# Substitutions in a minibinder against an ArsR family regulator

The target is an ArsR family transcriptional regulator from Candidatus Woesearchaeota, possibly a single domain of it. Every structure and binding effect here comes from computation, not experiment.

Target sequence: MYIDMMSDLNLFKALGEETKHKILQVLSDGERCACEIPSKIDRTQSNTSMHLAKLLEWGIIKFRRDGKKILYSIKDNRVNALFKVLKVKK

Starting design: NRKEMKKQVKKEAAKILLKDRKYSAEILRSLLVLIVKLELELNGEYTEENFKKSAEEVRNMSKKELEEYKKELIKKYEKQ

Co-folded model of the target and the binder:
């Protein structure tokens, strides 16, 4: 199915792009407010928003509203599985 | 069949991404672990135990070892 193939390719592209990788790593630790992501990944808000939009389009992340806040989280569980095995105990 | 086409597309995508870019160790490690997961799934060998074991090996690799593993994977996919 073309959709399944594109999903796999998009995940590879996301993990292979530095800003998107940083976003996914931050979100693998839990749901985050849009407002705090740029500083956590050391990028501008504009740059961060552009990458978040692409990750949303690709179905890798999702968002929800909590009052005035927009909260992002991982949608594609392959990301969670990946970072679970890569994390070093803190 | 569908499984064979899906397998081929995944291998071509992984080959292109690995071959066309220089990656930090952190990113390369993530890409290689994802490739390990996909290979296990496509071969019908996926278990959480098999994945964790293989992923732990990649996690423990130095940058040099990651680069060597990357080269071996690209070579493998070019022969298929």
């Amino acid at each position: 199915m073309y959709i399944d193939m594109m999903s796999d390719l998009n995940l590879f592209k996301a993990l292979g792009e530095e800003t998107k990788h940083k976003i996914l790593q931050v979100l693998s630790d839990g749901e985050r407010c849009a407002c705090e992501i740029p500083s956590k990944i050391d990028r501008t808000q504009s740059n961060t928003s552009m990458h978040l939009a692409k990750l949303l389009e690709w179905g890798i992340i999702k968002f929800r509203r909590d009052g005035k806040k927009i909260l992002y989280s991982i949608k594609d569980n392959r990301v969670n599985a990946l970072f679970k095995v890569l994390k070093v105990k803190k | 069949n569908r499984k064979e086409m899906k397998k081929q597309v995944k291998k071509e995508a992984a080959k292109i991404l690995l071959k066309d870019r220089k990656y930090s160790a952190e990113i390369l490690r993530s890409l290689l672990v994802l490739i390990v997961k996909l290979e296990l799934e496509l071969n019908g060998e996926y278990t959480e135990e098999n994945f964790k074991k293989s992923a732990e090996e990649v996690r423990n690799m130095s940058k040099k070892e990651l680069e060597e593993y990357k080269k071996e994977l690209i070579k493998k996919y070019e022969k298929q």

The 80-residue binder meets the target through three helices and a loop. Helix 1 reaches target Met5, Asp8 and Phe12. Helix 2 lies across target Leu11, Phe12, Leu15, Gly16 and His21 and also touches target Leu82 and Leu86. Helix 3 rests on target Val85 and Leu86.

Residues belong to the binder unless marked as the target's. Each variant is built on and compared with the reference, the best design so far, which is initially the starting design.

## Variant 1

Logged tryptophan in place of Ala14, lysine in place of Arg21, leucine in place of Tyr23 and histidine in place of Ile27. Predicted affinity: greatly worsened.

In the reference, positions 14 and 21 make no steady contact, loop residue Tyr23 leans on target Gly16, and Ile27 covers target Gly16, Glu18 and His21. The variant has no reliable pose, so disruption around target Gly16 is only a plausible explanation.

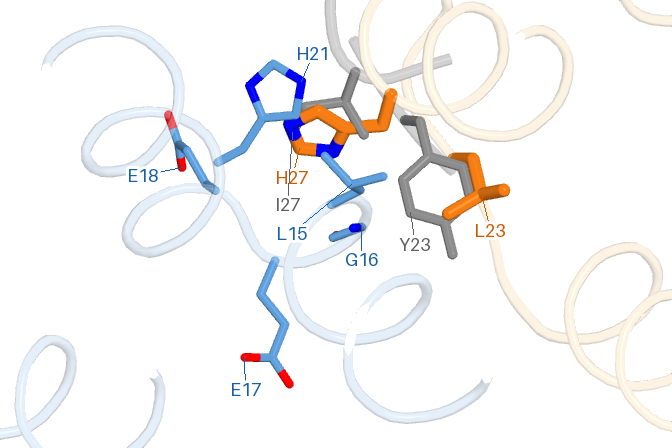
Histidine in place of Ile27 and leucine in place of Tyr23 near target Gly16 and His21, with old side chains gray, new ones orange and target residues blue. Here and below, any dashes link polar atoms that lie close in one sampled model; the text goes by what most predictions agree on, which may be fewer bonds.

## Variant 2

Here is the call for glutamine in place of Leu17 and phenylalanine in place of Arg59: predicted binding is down.

Gln17 still touches target Phe12 and adds target Lys13, but offers the aromatic ring a more polar partner. Phe59 keeps target Leu86 and reaches target Lys89, yet cannot donate arginine's hydrogen bond to the target Val85 backbone. Either change may outweigh a new salt bridge from Glu48 to target Lys84.

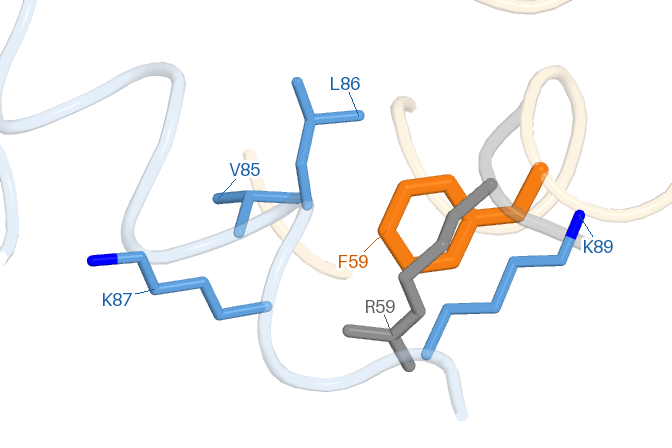
Phenylalanine in place of Arg59 near target Val85, Leu86 and Lys89.

## Variant 3

Tryptophan in place of Ser30 and methionine in place of Leu34: probable severe impairment of binding.

Ser30 hydrogen-bonds to target His21. Trp30 trades that bond for packing against target His21, Leu82, Phe83 and Leu86, while Met34 adds target Leu15 to its contacts with target Leu11 and Phe12. The extra contacts bring no predicted benefit, perhaps because tryptophan crowds the middle of helix 2.

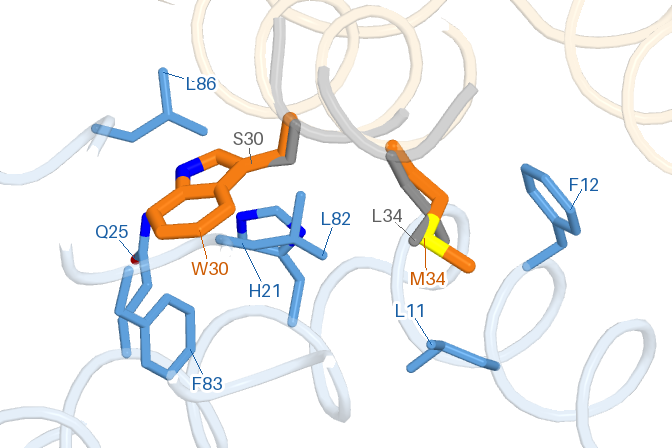
Tryptophan in place of Ser30 and methionine in place of Leu34 among target Phe12, His21 and Leu82.

## Variant 4

The variant with arginine in place of Lys37 and lysine in place of Glu57 is expected to bind more tightly than the reference.

Lys37 only grazes target Arg78, whereas Arg37 packs against it. Despite their like charges, arginines can stack their flat guanidinium groups, which may help here. Position 57 stays off the interface, though its charge reversal could also contribute. Both substitutions carry forward into the new reference.

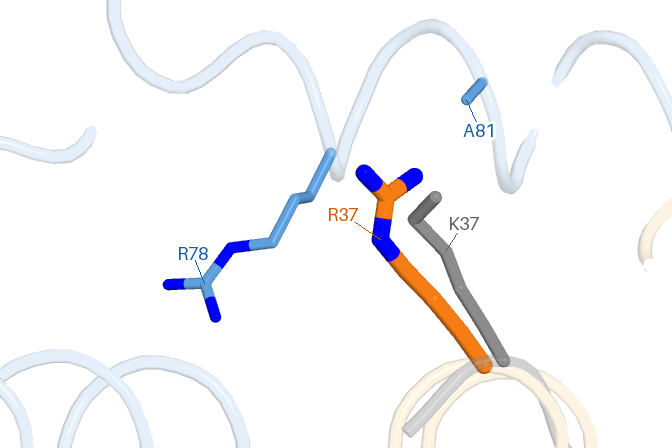
Arginine in place of Lys37 beside target Arg78 and Ala81.

## Variant 5

Logged glycine in place of Ala14 and arginine in place of Ile27. Predicted affinity: worsened.

Arg27 retains contact with target Glu18 and His21 and hydrogen-bonds to the target Gly16 backbone, where isoleucine simply packs. A compact nonpolar group may fit better. However, Gly14, which has no steady target contact, could also loosen helix 1.

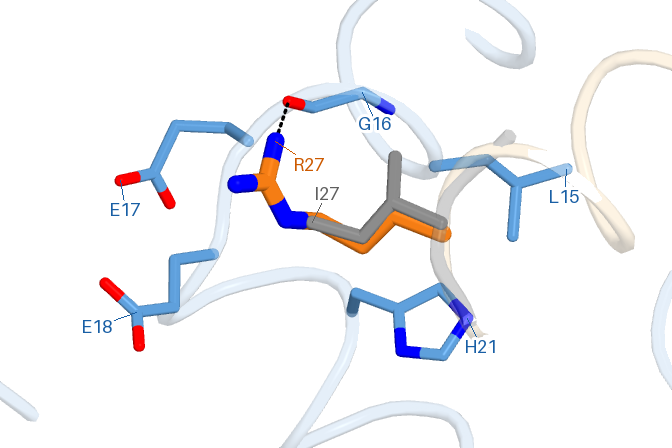
Arginine in place of Ile27 near target Gly16, Glu18 and His21.

## Variant 6

Here is the call for alanine in place of Ser30 and isoleucine in place of Leu38: predicted binding is about flat.

Ala30 gives up the hydrogen bond to target His21 and only brushes nearby residues. Ile38 keeps target Phe12 and adds target Asp8. The serine's bond appears dispensable, unless the new packing compensates. The reference is unchanged.

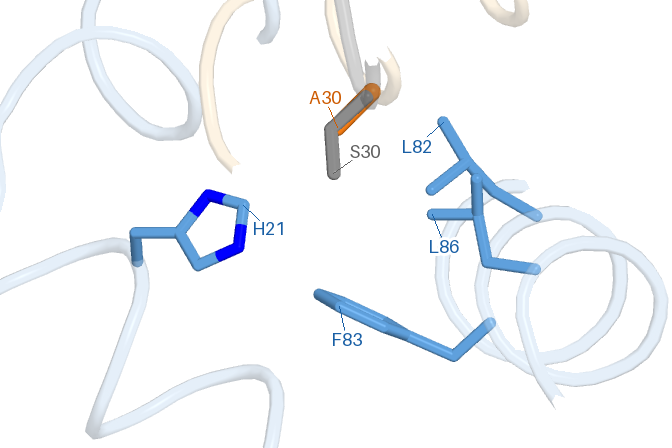
Alanine in place of Ser30 near target His21, Leu82 and Leu86.

## Variant 7

Aspartate in place of Glu26 and tyrosine in place of Ile27: probable major impairment of binding.

Glu26 lies against target His21 and hydrogen-bonds to target Gln25. The shorter aspartate may not reach, and tyrosine may be too bulky beside target Gly16. With no dependable pose, both ideas remain conjecture.

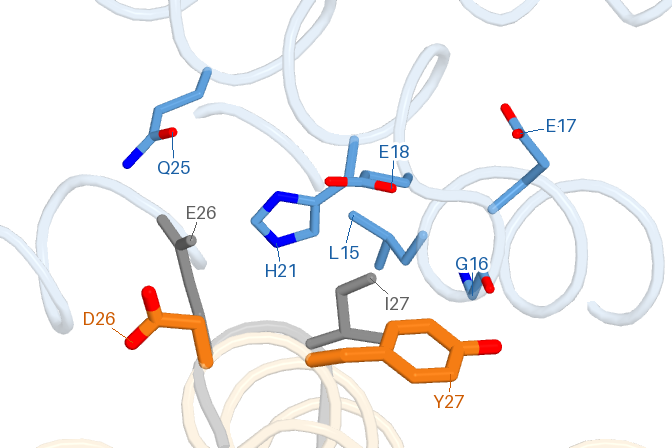
Tyrosine in place of Ile27 and aspartate in place of Glu26, laid onto the earlier design's pose near target Gly16, His21 and Gln25.

## Variant 8

The variant with asparagine in place of Lys10, threonine in place of Glu26, phenylalanine in place of Ile27 and aspartate in place of Arg37 is expected to bind far less tightly than the reference.

Again the model finds no convincing placement. Lys10 has no steady contact in the current reference, so suspicion falls on helix 2, where the residues facing target Gly16, Gln25 and Arg78 all change together.

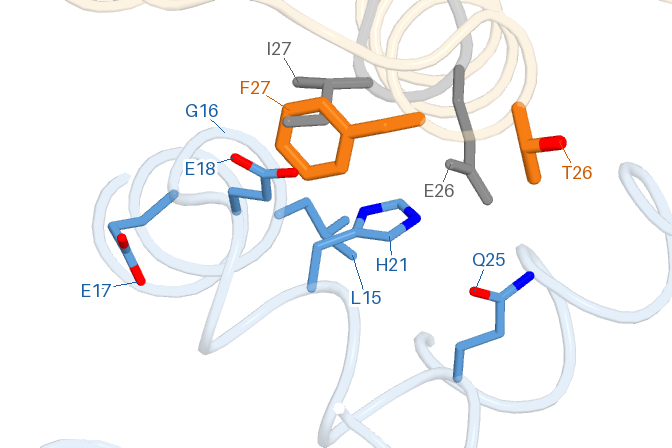
Phenylalanine in place of Ile27 and threonine in place of Glu26 near target Gly16, His21 and Gln25.

## Variant 9

Logged valine in place of each of Leu17, Leu31 and Leu34, and glutamine in place of Leu38. Predicted affinity: roughly maintained.

Val17 stays on target Phe12. Val31 keeps only target Leu15, Val34 exchanges target Leu11 for target Leu82, and Gln38 drops to glancing contact. Ala14 now meets target Phe12, suggesting that smaller nonpolar groups can repack around this ring. The reference stands.

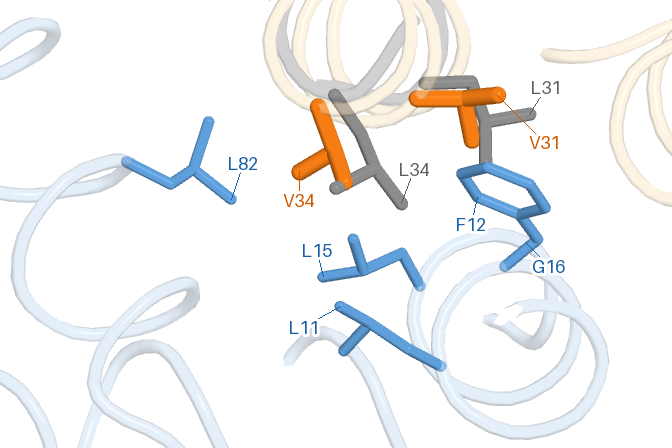
Valines in place of Leu31 and Leu34 near target Phe12, Leu15 and Leu82.

## Variant 10

Here is the call for lysine in place of Ile27 and methionine in place of Arg59: predicted binding is sharply down.

The variant has no trustworthy pose. Lysine puts a flexible, charged chain where isoleucine covers target Gly16, and methionine cannot supply arginine's bond to the target Val85 backbone. Their effects cannot be separated.

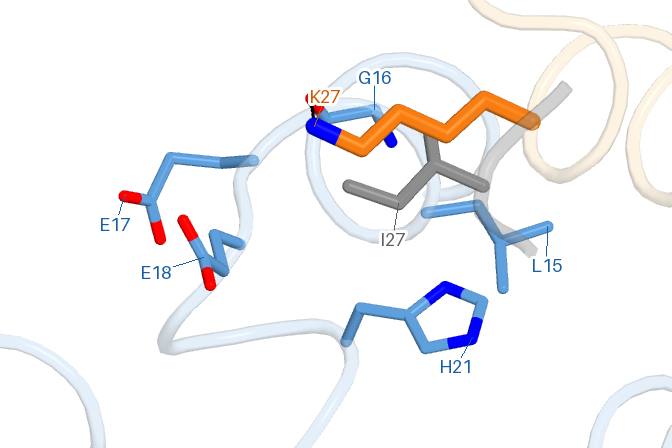
Lysine in place of Ile27 near target Gly16, Glu18 and His21.

## Variant 11

Tryptophan in place of Leu34 and leucine in place of Ala55: probable severe impairment of binding.

Trp34 keeps target Leu11 and Phe12 but trades target Leu15 for target Arg78. Leu55 still touches target Val85, yet Arg59 loses its hold on target Val85 and Leu86, and Phe51 leaves target Ala81. The added bulk may wedge helix 3 away.

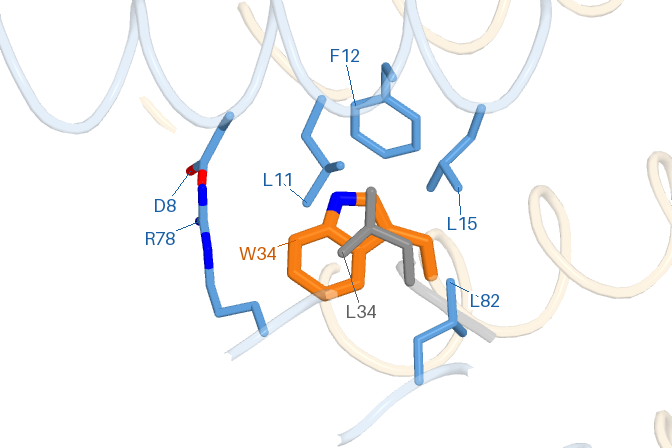
Tryptophan in place of Leu34 among target Leu11, Phe12, Leu15 and Arg78.

## Variant 12

The variant with methionine in place of Ala55 and isoleucine in place of Arg59 is expected to bind much less tightly than the reference.

Both new side chains touch target Val85, but position 59 loses its backbone hydrogen bond and its contact with target Leu86. As in variant 11, a larger residue at 55 accompanies these losses, so alanine may allow a closer approach.

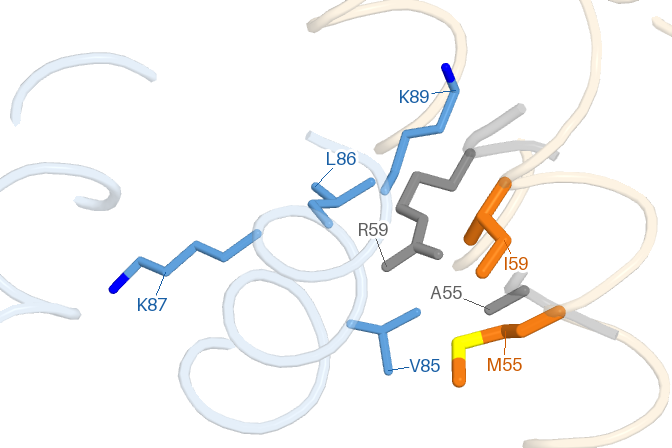
Isoleucine in place of Arg59 and methionine in place of Ala55 near target Val85 and Leu86.

## Variant 13

Logged asparagine in place of Glu26 and alanine in place of Phe51. Predicted affinity: greatly worsened.

In the reference, Phe51 spans target Ala81, Leu82 and Val85, while Ala51 has no steady contact. Asn26 loses the bond to target Gln25 and only skims target His21. Uncovering a hydrophobic patch and removing a polar link could both be costly.

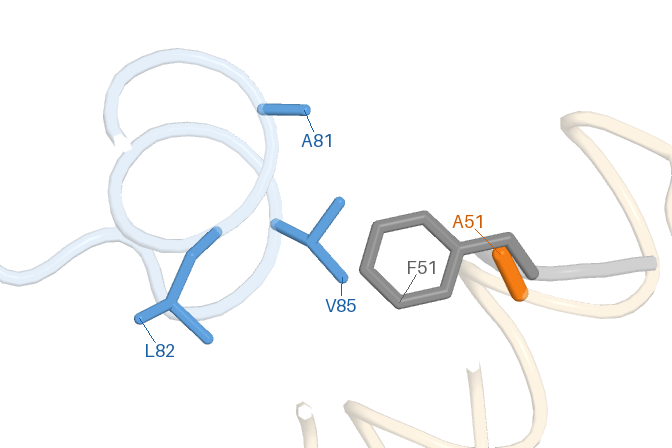
Alanine in place of Phe51 opposite target Ala81, Leu82 and Val85.

## Variant 14

Here is the call for arginine in place of Lys6, valine in place of Tyr23, tyrosine in place of Val33 and methionine in place of Phe51: predicted binding is down.

Position 6 remains without a steady partner. Tyr33 keeps target Leu82 and adds target Leu86, but Val23 and Met51 both lose touch with the target. The aromatic rings they replace may provide coverage that the gain at 33 cannot offset.

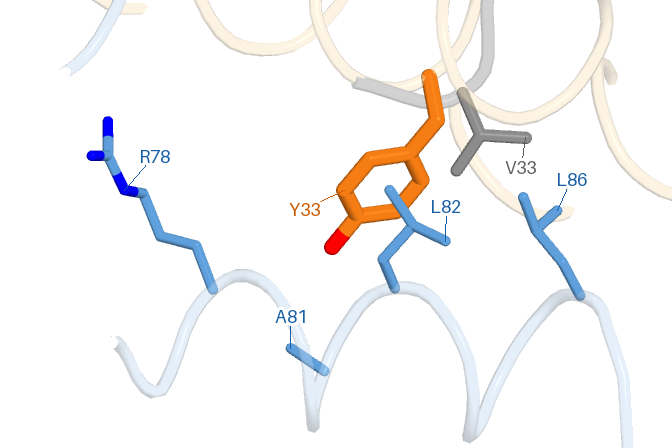
Tyrosine in place of Val33 near target Leu82 and Leu86.

## Variant 15

Valine in place of Glu26 and glutamate in place of Ile27: probable major impairment of binding.

Val26 cannot hydrogen-bond to target Gln25 through its side chain. Glu27 keeps target His21 but leaves target Gly16 and Glu18, possibly repelled by the latter's negative charge. A new bond from Arg21 to the target Gly16 backbone apparently does not compensate.

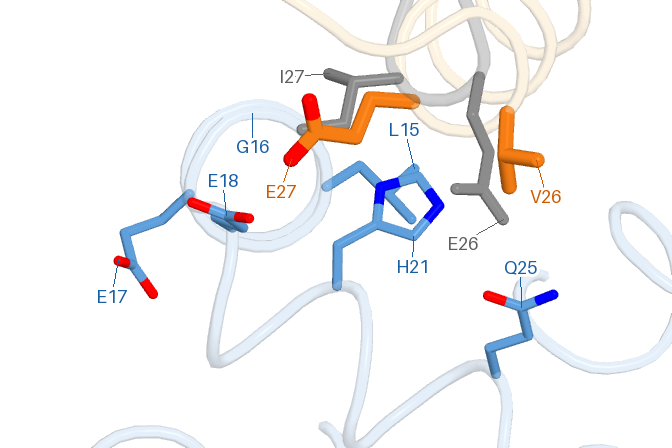
Glutamate in place of Ile27 and valine in place of Glu26 near target Glu18, His21 and Gln25.

## Variant 16

The variant with leucine in place of Lys10, lysine in place of Leu18, alanine in place of Ser30 and isoleucine in place of Leu38 is expected to bind more tightly than the reference.

Ala30 again gives up the bond to target His21, and Ile38 shifts from target Phe12 to target Asp8. That pair is neutral in variant 6, which points to the substitutions at 10 and 18, although neither has a steady target contact. They may reseat helix 1, since Lys6 gains a salt bridge to target Asp8, Met5 meets target Tyr2 and Val9 meets target Leu9. All four substitutions carry forward.

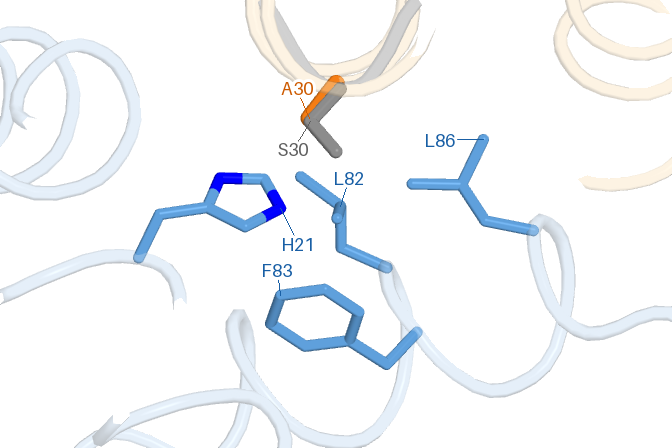
Alanine in place of Ser30 beside target His21, Leu82 and Leu86.

## The final design

Variant 16, which also carries Arg37 and Lys57, is the best overall. It has a confidently modelled interface and is predicted to bind far better than the start.

Final sequence: NRKEMKKQVLKEAAKILKKDRKYSAEILRALLVLIVRIELELNGEYTEENFKKSAEKVRNMSKKELEEYKKELIKKYEKQ

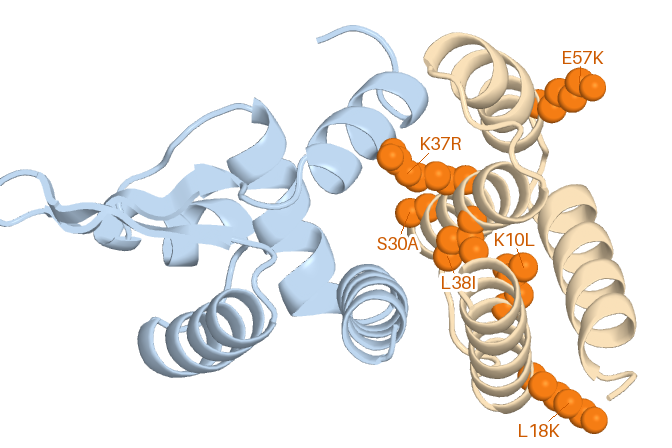
The whole final complex, with the target pale blue, the binder pale orange and side chains that differ from the start as orange spheres.

## What this target wants

The predictions favor moderate-sized nonpolar residues at 17, 31 and 34, around target Phe12 and Leu15. They favor Ile27 beside target Gly16 and His21, with Tyr23 nearby and Glu26 reaching target Gln25. On helix 3, they favor Phe51, a small Ala55 and Arg59 over target Ala81, Val85 and Leu86. Arg37 against target Arg78 and the Lys6 bridge to target Asp8 accompany predicted gains, and position 30 accepts serine or alanine.

The modelled results argue against tryptophan at 30 or 34, larger residues at 55, shorter ones at 26, aromatic or charged ones at 27, and losing the ring at 51 or the arginine at 59. Every variant combines substitutions, so these single-position preferences remain inferences.